User: The target is an RsmD family RNA methyltransferase from Bifidobacteriaceae: MRIIAGRFKGVPLTTPRSGTRPTTDRTKEAIFSRLDARQRVDGARVLDLYAGTGALGFEALSRGAQSCVFVEYSAPAAKLIAQTATALKAQRAWEPSMSVHVVKAKAERYVEKMAGHHEDGLFDLVLIDPPYAVTTDDCNALLERLVSGELVHTPQAGHDEDRQDEASHDGPEQYGPLPLIMLERSTRSKAPTAPTGWTLADRRDYGETAVFYFSPDCSPAQA

The starting binder is a nanobody: EVQLVESGGGVVQPGGSLRLSCAASGFTSRPGAMYWYRQAAGIERELIASITSRGFAHYVDSVKGRFTISRDNSENTMYLQMNSLRAEDTGLYYCAAYDRGSRGPGGRRKRYWGQGTLVTVSS

The two are predicted to dock like this:
Amino acid sequence: MRIIAGRFKGVPLTTPRSGTRPTTDRTKEAIFSRLDARQRVDGARVLDLYAGTGALGFEALSRGAQSCVFVEYSAPAAKLIAQTATALKAQRAWEPSMSVHVVKAKAERYVEKMAGHHEDGLFDLVLIDPPYAVTTDDCNALLERLVSGELVHTPQAGHDEDRQDEASHDGPEQYGPLPLIMLERSTRSKAPTAPTGWTLADRRDYGETAVFYFSPDCSPAQA
Amino acid sequence: EVQLVESGGGVVQPGGSLRLSCAASGFTSRPGAMYWYRQAAGIERELIASITSRGFAHYVDSVKGRFTISRDNSENTMYLQMNSLRAEDTGLYYCAAYDRGSRGPGGRRKRYWGQGTLVTVSS
């Protein structure tokens, strides 16, 4: 497996001694082509949960993400992610404003620990590729905790915190997109449910892999 | 005042070429990554190409191999060379950029847009 595009294109990803879950280069390319088309990657604060080889987080960094936190429970896998990060920092393409953190933890434990009052959120893009032993109910709980713990920003219902300039009331958006959560599942698994205040924005299937995209629901407040 | 000004649009036959320019001024710090978007009538504005401040380019599949993005950091100007133009390339082409030094409410990156330049590909 390798980084497909961007500033670190072609860098090999270190394989753990035991088998890793395969994510094909084709599937990763399809995911990131879509994320790039929607301006989700460049400048983003990225969280890679169940990071594995770091394939998703490193692709995001290569395509312009500002930072990535990799959360991985396996000590050998976490060490290999750290080795890859060190190799990338030595390359000429590494920018001083970029950062990488590798956290050896269970994903749900990390999210619980980081939960709090984060007015601006901690992350703009959350990438979740859990092992198949993680159930859909576990995924739903994780999604809910990401939102309720304000790791991602949810705008208040009926409130548009972005204000257009007076001279551009029909003009282009002043700020980039709201946060996005991406979740990979088997097509055989029960579909996940959007967390409170969020909606399922899209679903894309690539062979036996289903990719779910969740974004804040900007509907007006209800009485 | 931050400004992004596009130029170079026009009418061209299929298979033809155009070169778009986007001049950036008034940023608090240097512009970070810069972007070309296009918008066909009745369709959502779509990202087609981007370039980092270090010159690393990215393209969507529909323009890869036909369009080339570049930038001149000394002039804060970005370019889009469009070759082998097709009817489906017709649209309003926008330049966009982020200010590296600022984030707005909710942690969102502050984004600036130009007014657009029209490209019409017709036989």
């Amino acid at each position: 497996m390798r980084i497909i595009a961007g500033r670190f294109k072609g860098v090999p990803l270190t394989t753990p001694r035991s088998g890793t879950r395969p994510t094909t280069d084709r599937t990763k390319e399809a995911i990131f082509s879509r994320l790039d088309a929607r301006q989700r990657v460049d400048g983003a604060r990225v969280l890679d949960l169940y990071a594995g080889t770091g394939a998703l987080g490193f692709e995001a960094l290569s395509r312009g993400a500002q930072s990535c936190v990799f959360v991985e429970y396996s000590a050998p896998a976490a060490k290999l992610i750290a080795q890859t990060a060190t190799a990338l920092k030595a390359q000429r393409a590494w920018e001083p404003s970029m950062s990488v953190h590798v956290v050896k933890a269970k994903a749900e434990r990390y999210v619980e620990k980081m939960a709090g009052h984060h007015e601006d959120g901690l992350f703009d893009l959350v990438l979740i590729d859990p092992p198949y032993a993680v159930t859909t109910d576990d995924c739903n709980a994780l999604l809910e905790r990401l939102v309720s713990g304000e790791l991602v920003h949810t705008p208040q219902a009926g409130h548009d915190e972005d204000r257009q300039d007076e001279a551009s009331h029909d003009g282009p958006e002043q700020y980039g997109p709201l946060p996005l959560i991406m979740l990979e599942r088997s097509t055989r698994s029960k579909a996940p449910t959007a967390p409170t205040g969020w909606t399922l924005a899209d679903r894309r299937d690539y062979g036996e892999t289903a990719v779910f995209y969740f974004s804040p629901d900007c509907s007006p407040a209800q009485a | 005042e931050v400004q992004l000004v596009e130029s170079g649009g026009g009418v061209v036959q299929p298979g033809g070429s155009l070169r778009l320019s986007c001049a950036a001024s008034g940023f608090t710090s240097r512009p970070g990554a810069m972007y070309w978007y296009r918008q066909a009538a009745g369709i959502e504005r779509e990202l087609i190409a981007s370039i980092t401040s270090r010159g690393f380019a990215h393209y969507v599949d529909s323009v890869k191999g036909r369009f080339t993005i570049s930038r001149d950091n000394s002039e804060n100007t970005m370019y889009l060379q469009m070759n082998s133009l097709r009817a489906e390339d017709t649209g309003l082409y926008y330049c966009a950029a982020y200010d590296r030094g600022s984030r707005g409410p909710g942690g969102r990156r502050k984004r600036y847009w130009g007014q657009g330049t029209l490209v019409t590909v017709s036989s």

Where do they meet?

Expert: Mostly on target loops, around R7, Q39 to R45, E95, D120 to D124 and P172 to L178. The binder's CDR3 supplies much of the contact, joined by CDR1, CDR2 and the framework. Numbering is sequential along each chain and follows no antibody scheme. All structures and outcomes here are computed, and none is confirmed by experiment.

User: What happens in the first step, with G106P and R111G in CDR3?

Expert: The pair is predicted to bind far more weakly. In the start, G106 makes a backbone hydrogen bond to target D120, while R111 engages target Q39 and E173 to Y175. The variant has no reliable pose, so neither mutation can be singled out.

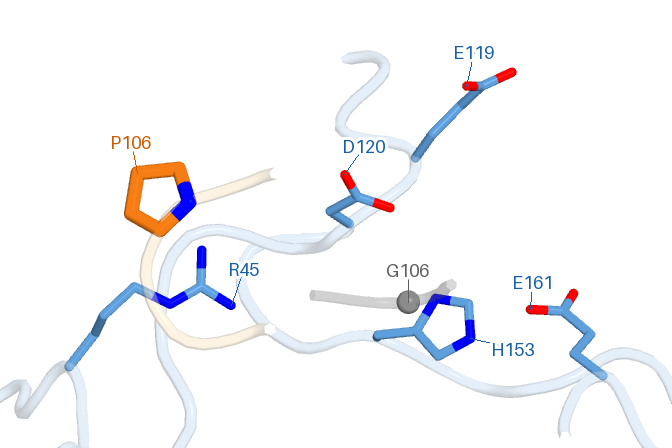
G106P is overlaid on the earlier pose near target D120, with the old side chain gray, the new one orange and target residues blue. These views use one predicted model apiece and draw its polar contacts as dashes; the text follows the consensus of the predictions, so the two can differ.

User: And F56N with G107R?

Expert: That is a predicted loss. F56 in CDR2 rests against target R7 and A93, and the backbone of G107 in CDR3 hydrogen-bonds to target D120. The new contacts are uncertain, but lost aromatic packing or a crowded loop could be responsible.

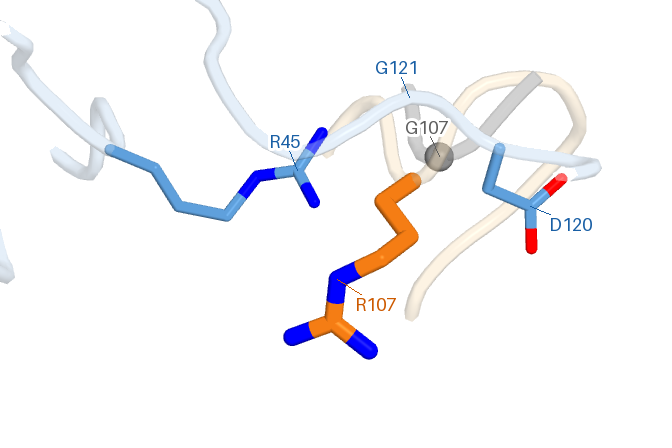
G107R is shown with target R45, D120 and G121.

User: What does G106P do alone?

Expert: It is predicted to impair binding. No dependable pose emerges, but proline restricts the backbone and lacks an amide hydrogen, which may upset the bond to target D120. Paired with R111G it fares worse, suggesting that R111G adds its own cost.

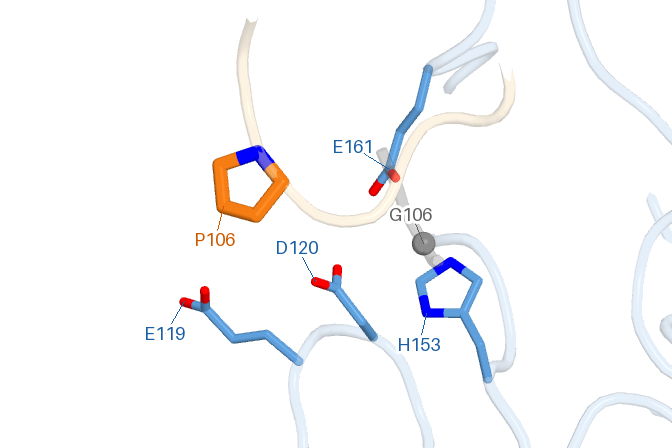
G106P is overlaid on the earlier pose beside target E119, D120, H153 and E161.

User: How about R103K in CDR3?

Expert: The variant is predicted to bind more weakly. R103 forms a salt bridge with target D124, lies against target R45 despite their like charges, and hydrogen-bonds to the target's Q66 and G43 backbone. Lysine's placement is unresolved; it keeps the charge but probably cannot reproduce the network of arginine's broad, flat tip.

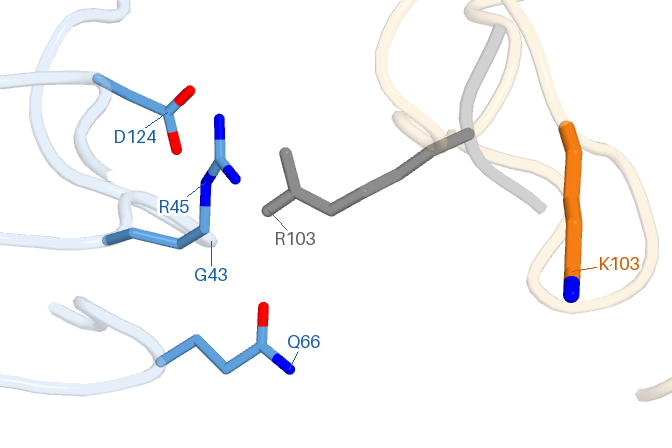
R103K is overlaid on the earlier pose among target G43, R45, Q66 and D124.

User: And G107R by itself?

Expert: This gives a predicted loss, so the start remains the incumbent. The complex cannot be modelled reliably, though a long side chain may not fit where glycine's backbone meets target D120.

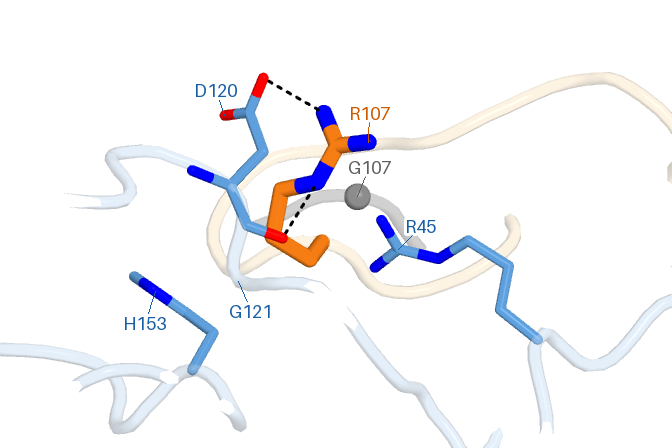
G107R appears beside target R45, D120, G121 and H153.

User: What about S29Y with R111I?

Expert: Together they are predicted to improve binding, and both carry forward. CDR1 position 29 has no consistent target contact before or after. I111 gives up arginine's hydrogen bond to target Q39 and salt bridge with E173, but keeps the backbone pairing with target Q174 and packing against Y175. Binder R54 gains a salt bridge with target E95. Charge at 111 seems dispensable, though neither mutation can take sole credit.

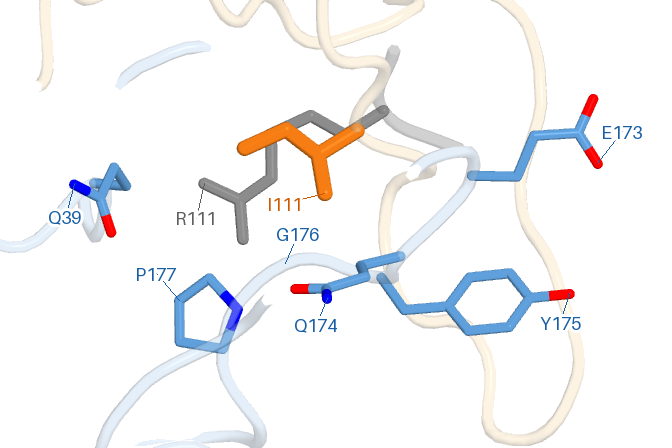
R111I is shown with target Q39 and E173 to P177.

User: On that incumbent, what do T52N and G104R do?

Expert: They bring a large predicted loss. T52 in CDR2 sits against target D42, while G104 in CDR3 only grazes target D120 and Y175. Without a trustworthy new pose, the contacts leave the cause open.

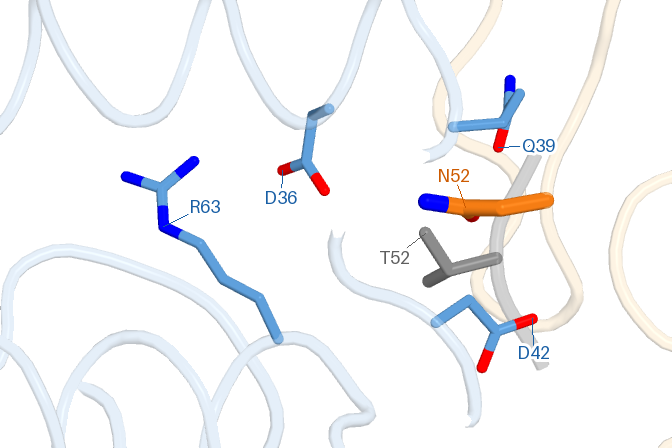
T52N is shown with target D36, Q39, D42 and R63.

User: And A33G in CDR1?

Expert: It is predicted to bind more tightly and becomes the incumbent. Glycine loses alanine's packing against target D42 but keeps the backbone hydrogen bond to it. Binder R30 gains a salt bridge with target E95, and binder T52 reaches target D36, while W113 loses contact with target P172. Removing the methyl may let the loops settle differently.

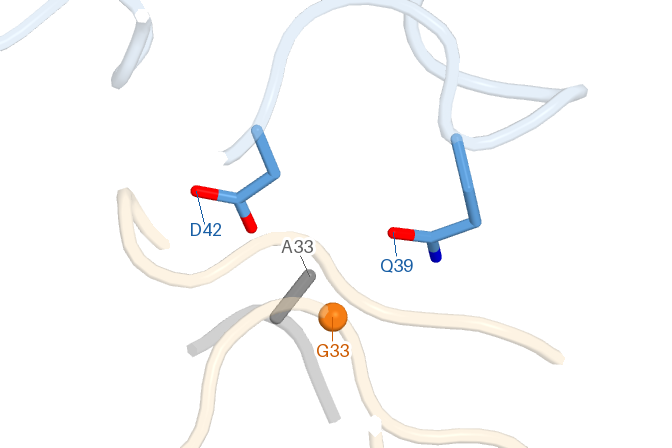
A33G appears beside target Q39 and D42.

User: What of G107V with R109K, both in CDR3?

Expert: The result is a large predicted loss. G107 bonds to target D120, and R109 hydrogen-bonds to the backbones of target D42 and G176. The variant's contacts are unclear; branched valine may strain the loop, or lysine may fail to replace arginine's bonding.

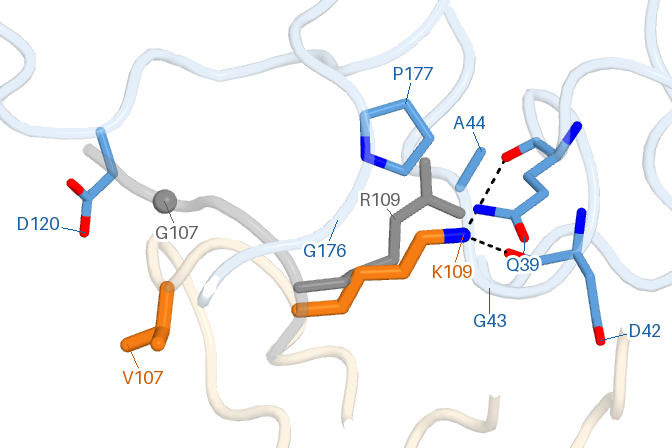
R109K and G107V are shown with target Q39, D42, D120 and G176.

User: What follows from K110P in CDR3?

Expert: Binding is predicted to weaken. Proline still touches target Y175 but loses lysine's salt bridge with target E173. The missing charge or a constrained backbone could account for it.

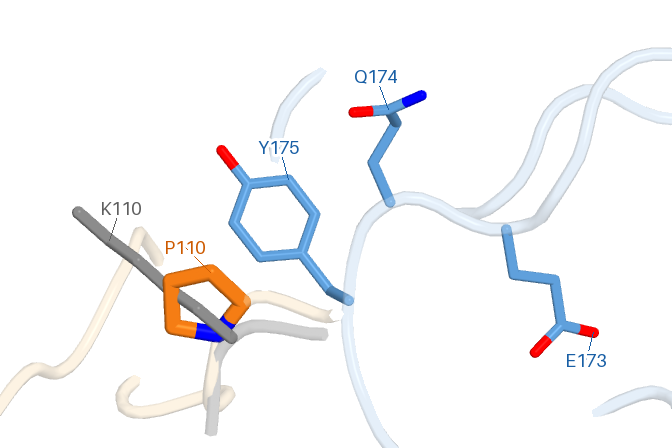
K110P is shown with target E173, Q174 and Y175.

User: And R54V in CDR2?

Expert: This step is a predicted gain and is kept. Arginine forms a salt bridge with target E95 but sits close to the target's positive R7. Valine retains packing against target R7 and R63, and binder W113 regains target P172. Relief of repulsion plausibly outweighs the lost bridge.

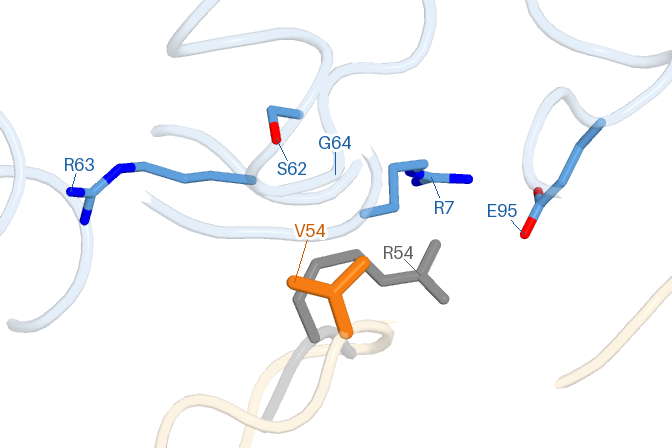
R54V appears among target R7, R63, G64 and E95.

User: What about T52R with G107R?

Expert: They are predicted to impair binding greatly. The incumbent's T52 packs against target D42 and its G107 bonds to target D120; the variant's arrangement is uncertain. G107R is already unfavorable alone, and T52R's share is unknown.

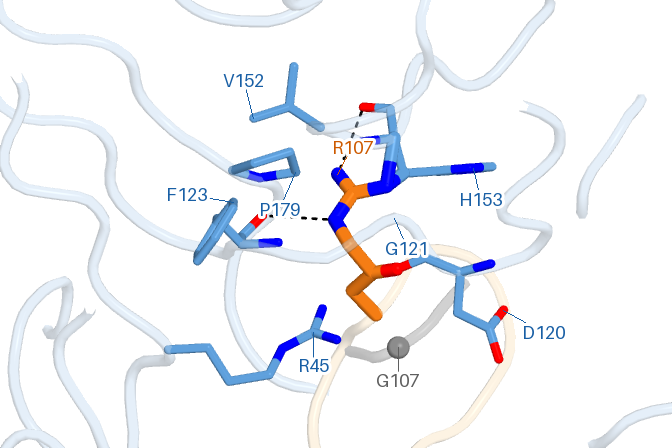
G107R is shown with target R45, D120, F123 and H153.

User: How do Y35D and G106Y fare?

Expert: The pair is predicted to bind more tightly, making a new incumbent. In CDR1, D35 hydrogen-bonds to target Q39, where tyrosine only packs. Y106 keeps the backbone bond to target D120, lies against target E119, H153, E161 and D162, and hydrogen-bonds to E161. Binder M34 and I51 add backbone bonds to target Q39, and S50 bonds to the target's A37 backbone, although binder H58 and P105 lose some packing. Either mutation may drive the gain, but position 106 seems to have room for an aromatic ring.

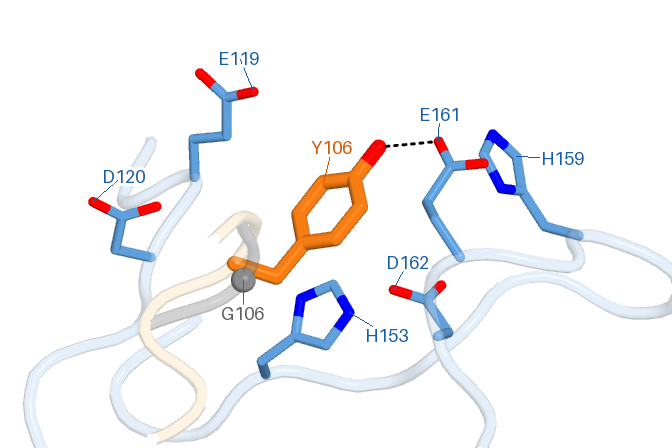
G106Y appears among target E119, D120, H153, E161 and D162.

User: And S53R with R109N?

Expert: The predicted loss is large. In CDR2, R53 trades serine's hydrogen bonds to target D42 for salt bridges with target D42 and E95, but approaches the target's positive R7. In CDR3, N109 keeps the backbone pairing with target G176 yet loses arginine's bonds to the target's Q39 and D42 backbones. Binder T52 and Y106 also lose packing. Repulsion, shorter reach or both may outweigh the new bridges.

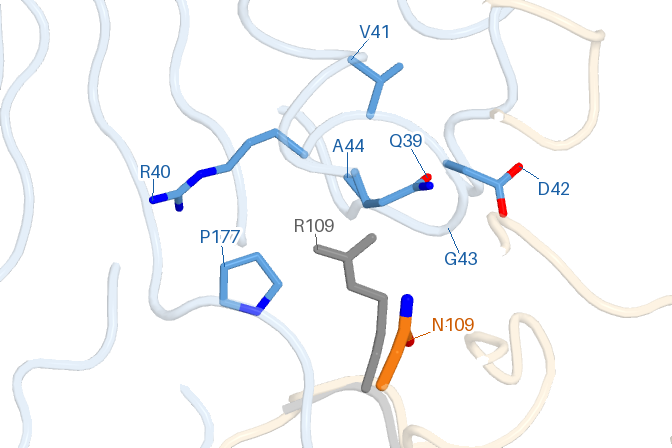
R109N is shown with target Q39 to A44 and P177.

User: What about T52D and R103Q?

Expert: This variant is predicted to bind far more weakly. D52 still touches target D42 but puts a negative charge beside target D36, where threonine simply packs. Q103 holds no lasting contact, forfeiting arginine's links to target G43, R45 and D124, and binder G107 loses its bond to target D120. Both mutations plausibly contribute.

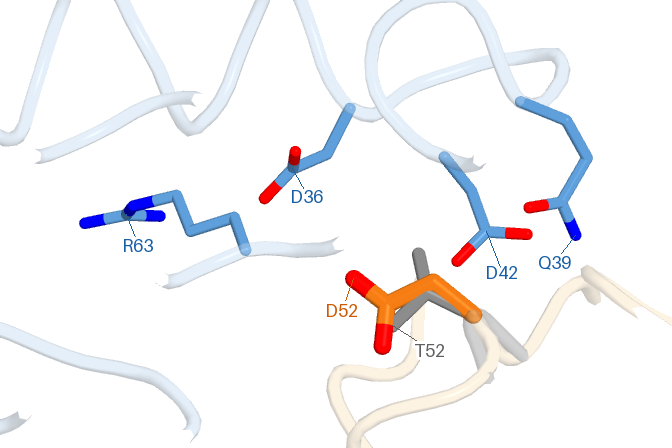
T52D is shown with target D36, Q39, D42 and R63.

User: And G107P?

Expert: It is predicted to impair binding severely. Proline loses the backbone bond to target D120 and only brushes target Y175 and G176. Binder M34, S50 and I51 also lose their bonds around target A37 and Q39, suggesting that a stiffened loop shifts the wider interface.

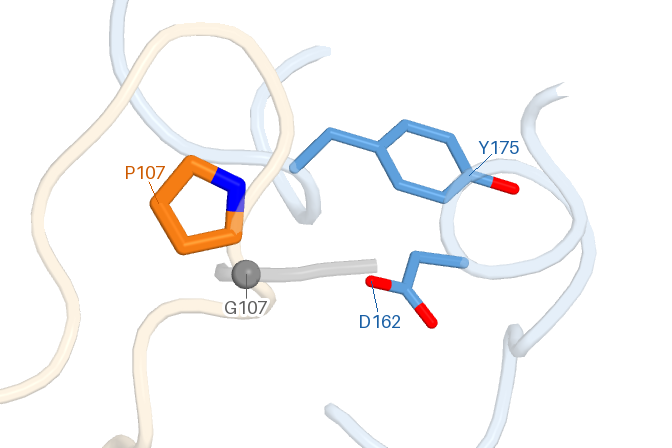
G107P is shown near target D162 and Y175, with the old binder overlaid on the new pose.

User: Which design ranks best overall?

Expert: The incumbent carrying S29Y, A33G, Y35D, R54V, G106Y and R111I, which is predicted to bind far more tightly than the start, with a confidently modelled interface: EVQLVESGGGVVQPGGSLRLSCAASGFTYRPGGMDWYRQAAGIERELIASITSVGFAHYVDSVKGRFTISRDNSENTMYLQMNSLRAEDTGLYYCAAYDRGSRGPYGRRKIYWGQGTLVTVSS

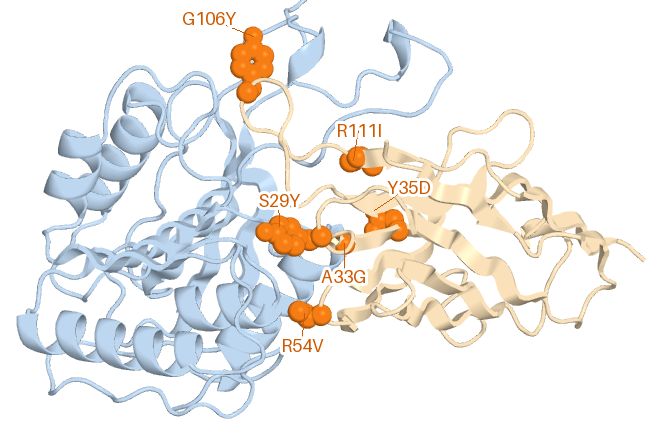
The whole final complex shows the target in pale blue and the binder in pale orange, with side chains that differ from the start as orange spheres.

User: What does this target want from a binder?

Expert: The predictions favor a CDR3 that keeps R103 reaching target D124, glycine at 107 against target D120, and R109 bonding to the target's backbone. Along target Q174 to G176, they favor K110 and preserved backbone pairing. Tyrosine at binder 106, isoleucine at 111 and aspartate at 35 look suitable, though each is seen only alongside another mutation.

Near target D42, the predictions favor small, neutral binder residues: G33, T52 and S53. Against target R7 and R63, they favor nonpolar V54 and F56. They argue against proline at binder 106, 107 or 110, replacing G107 or R103, and probably placing like charges beside target R7 or D36.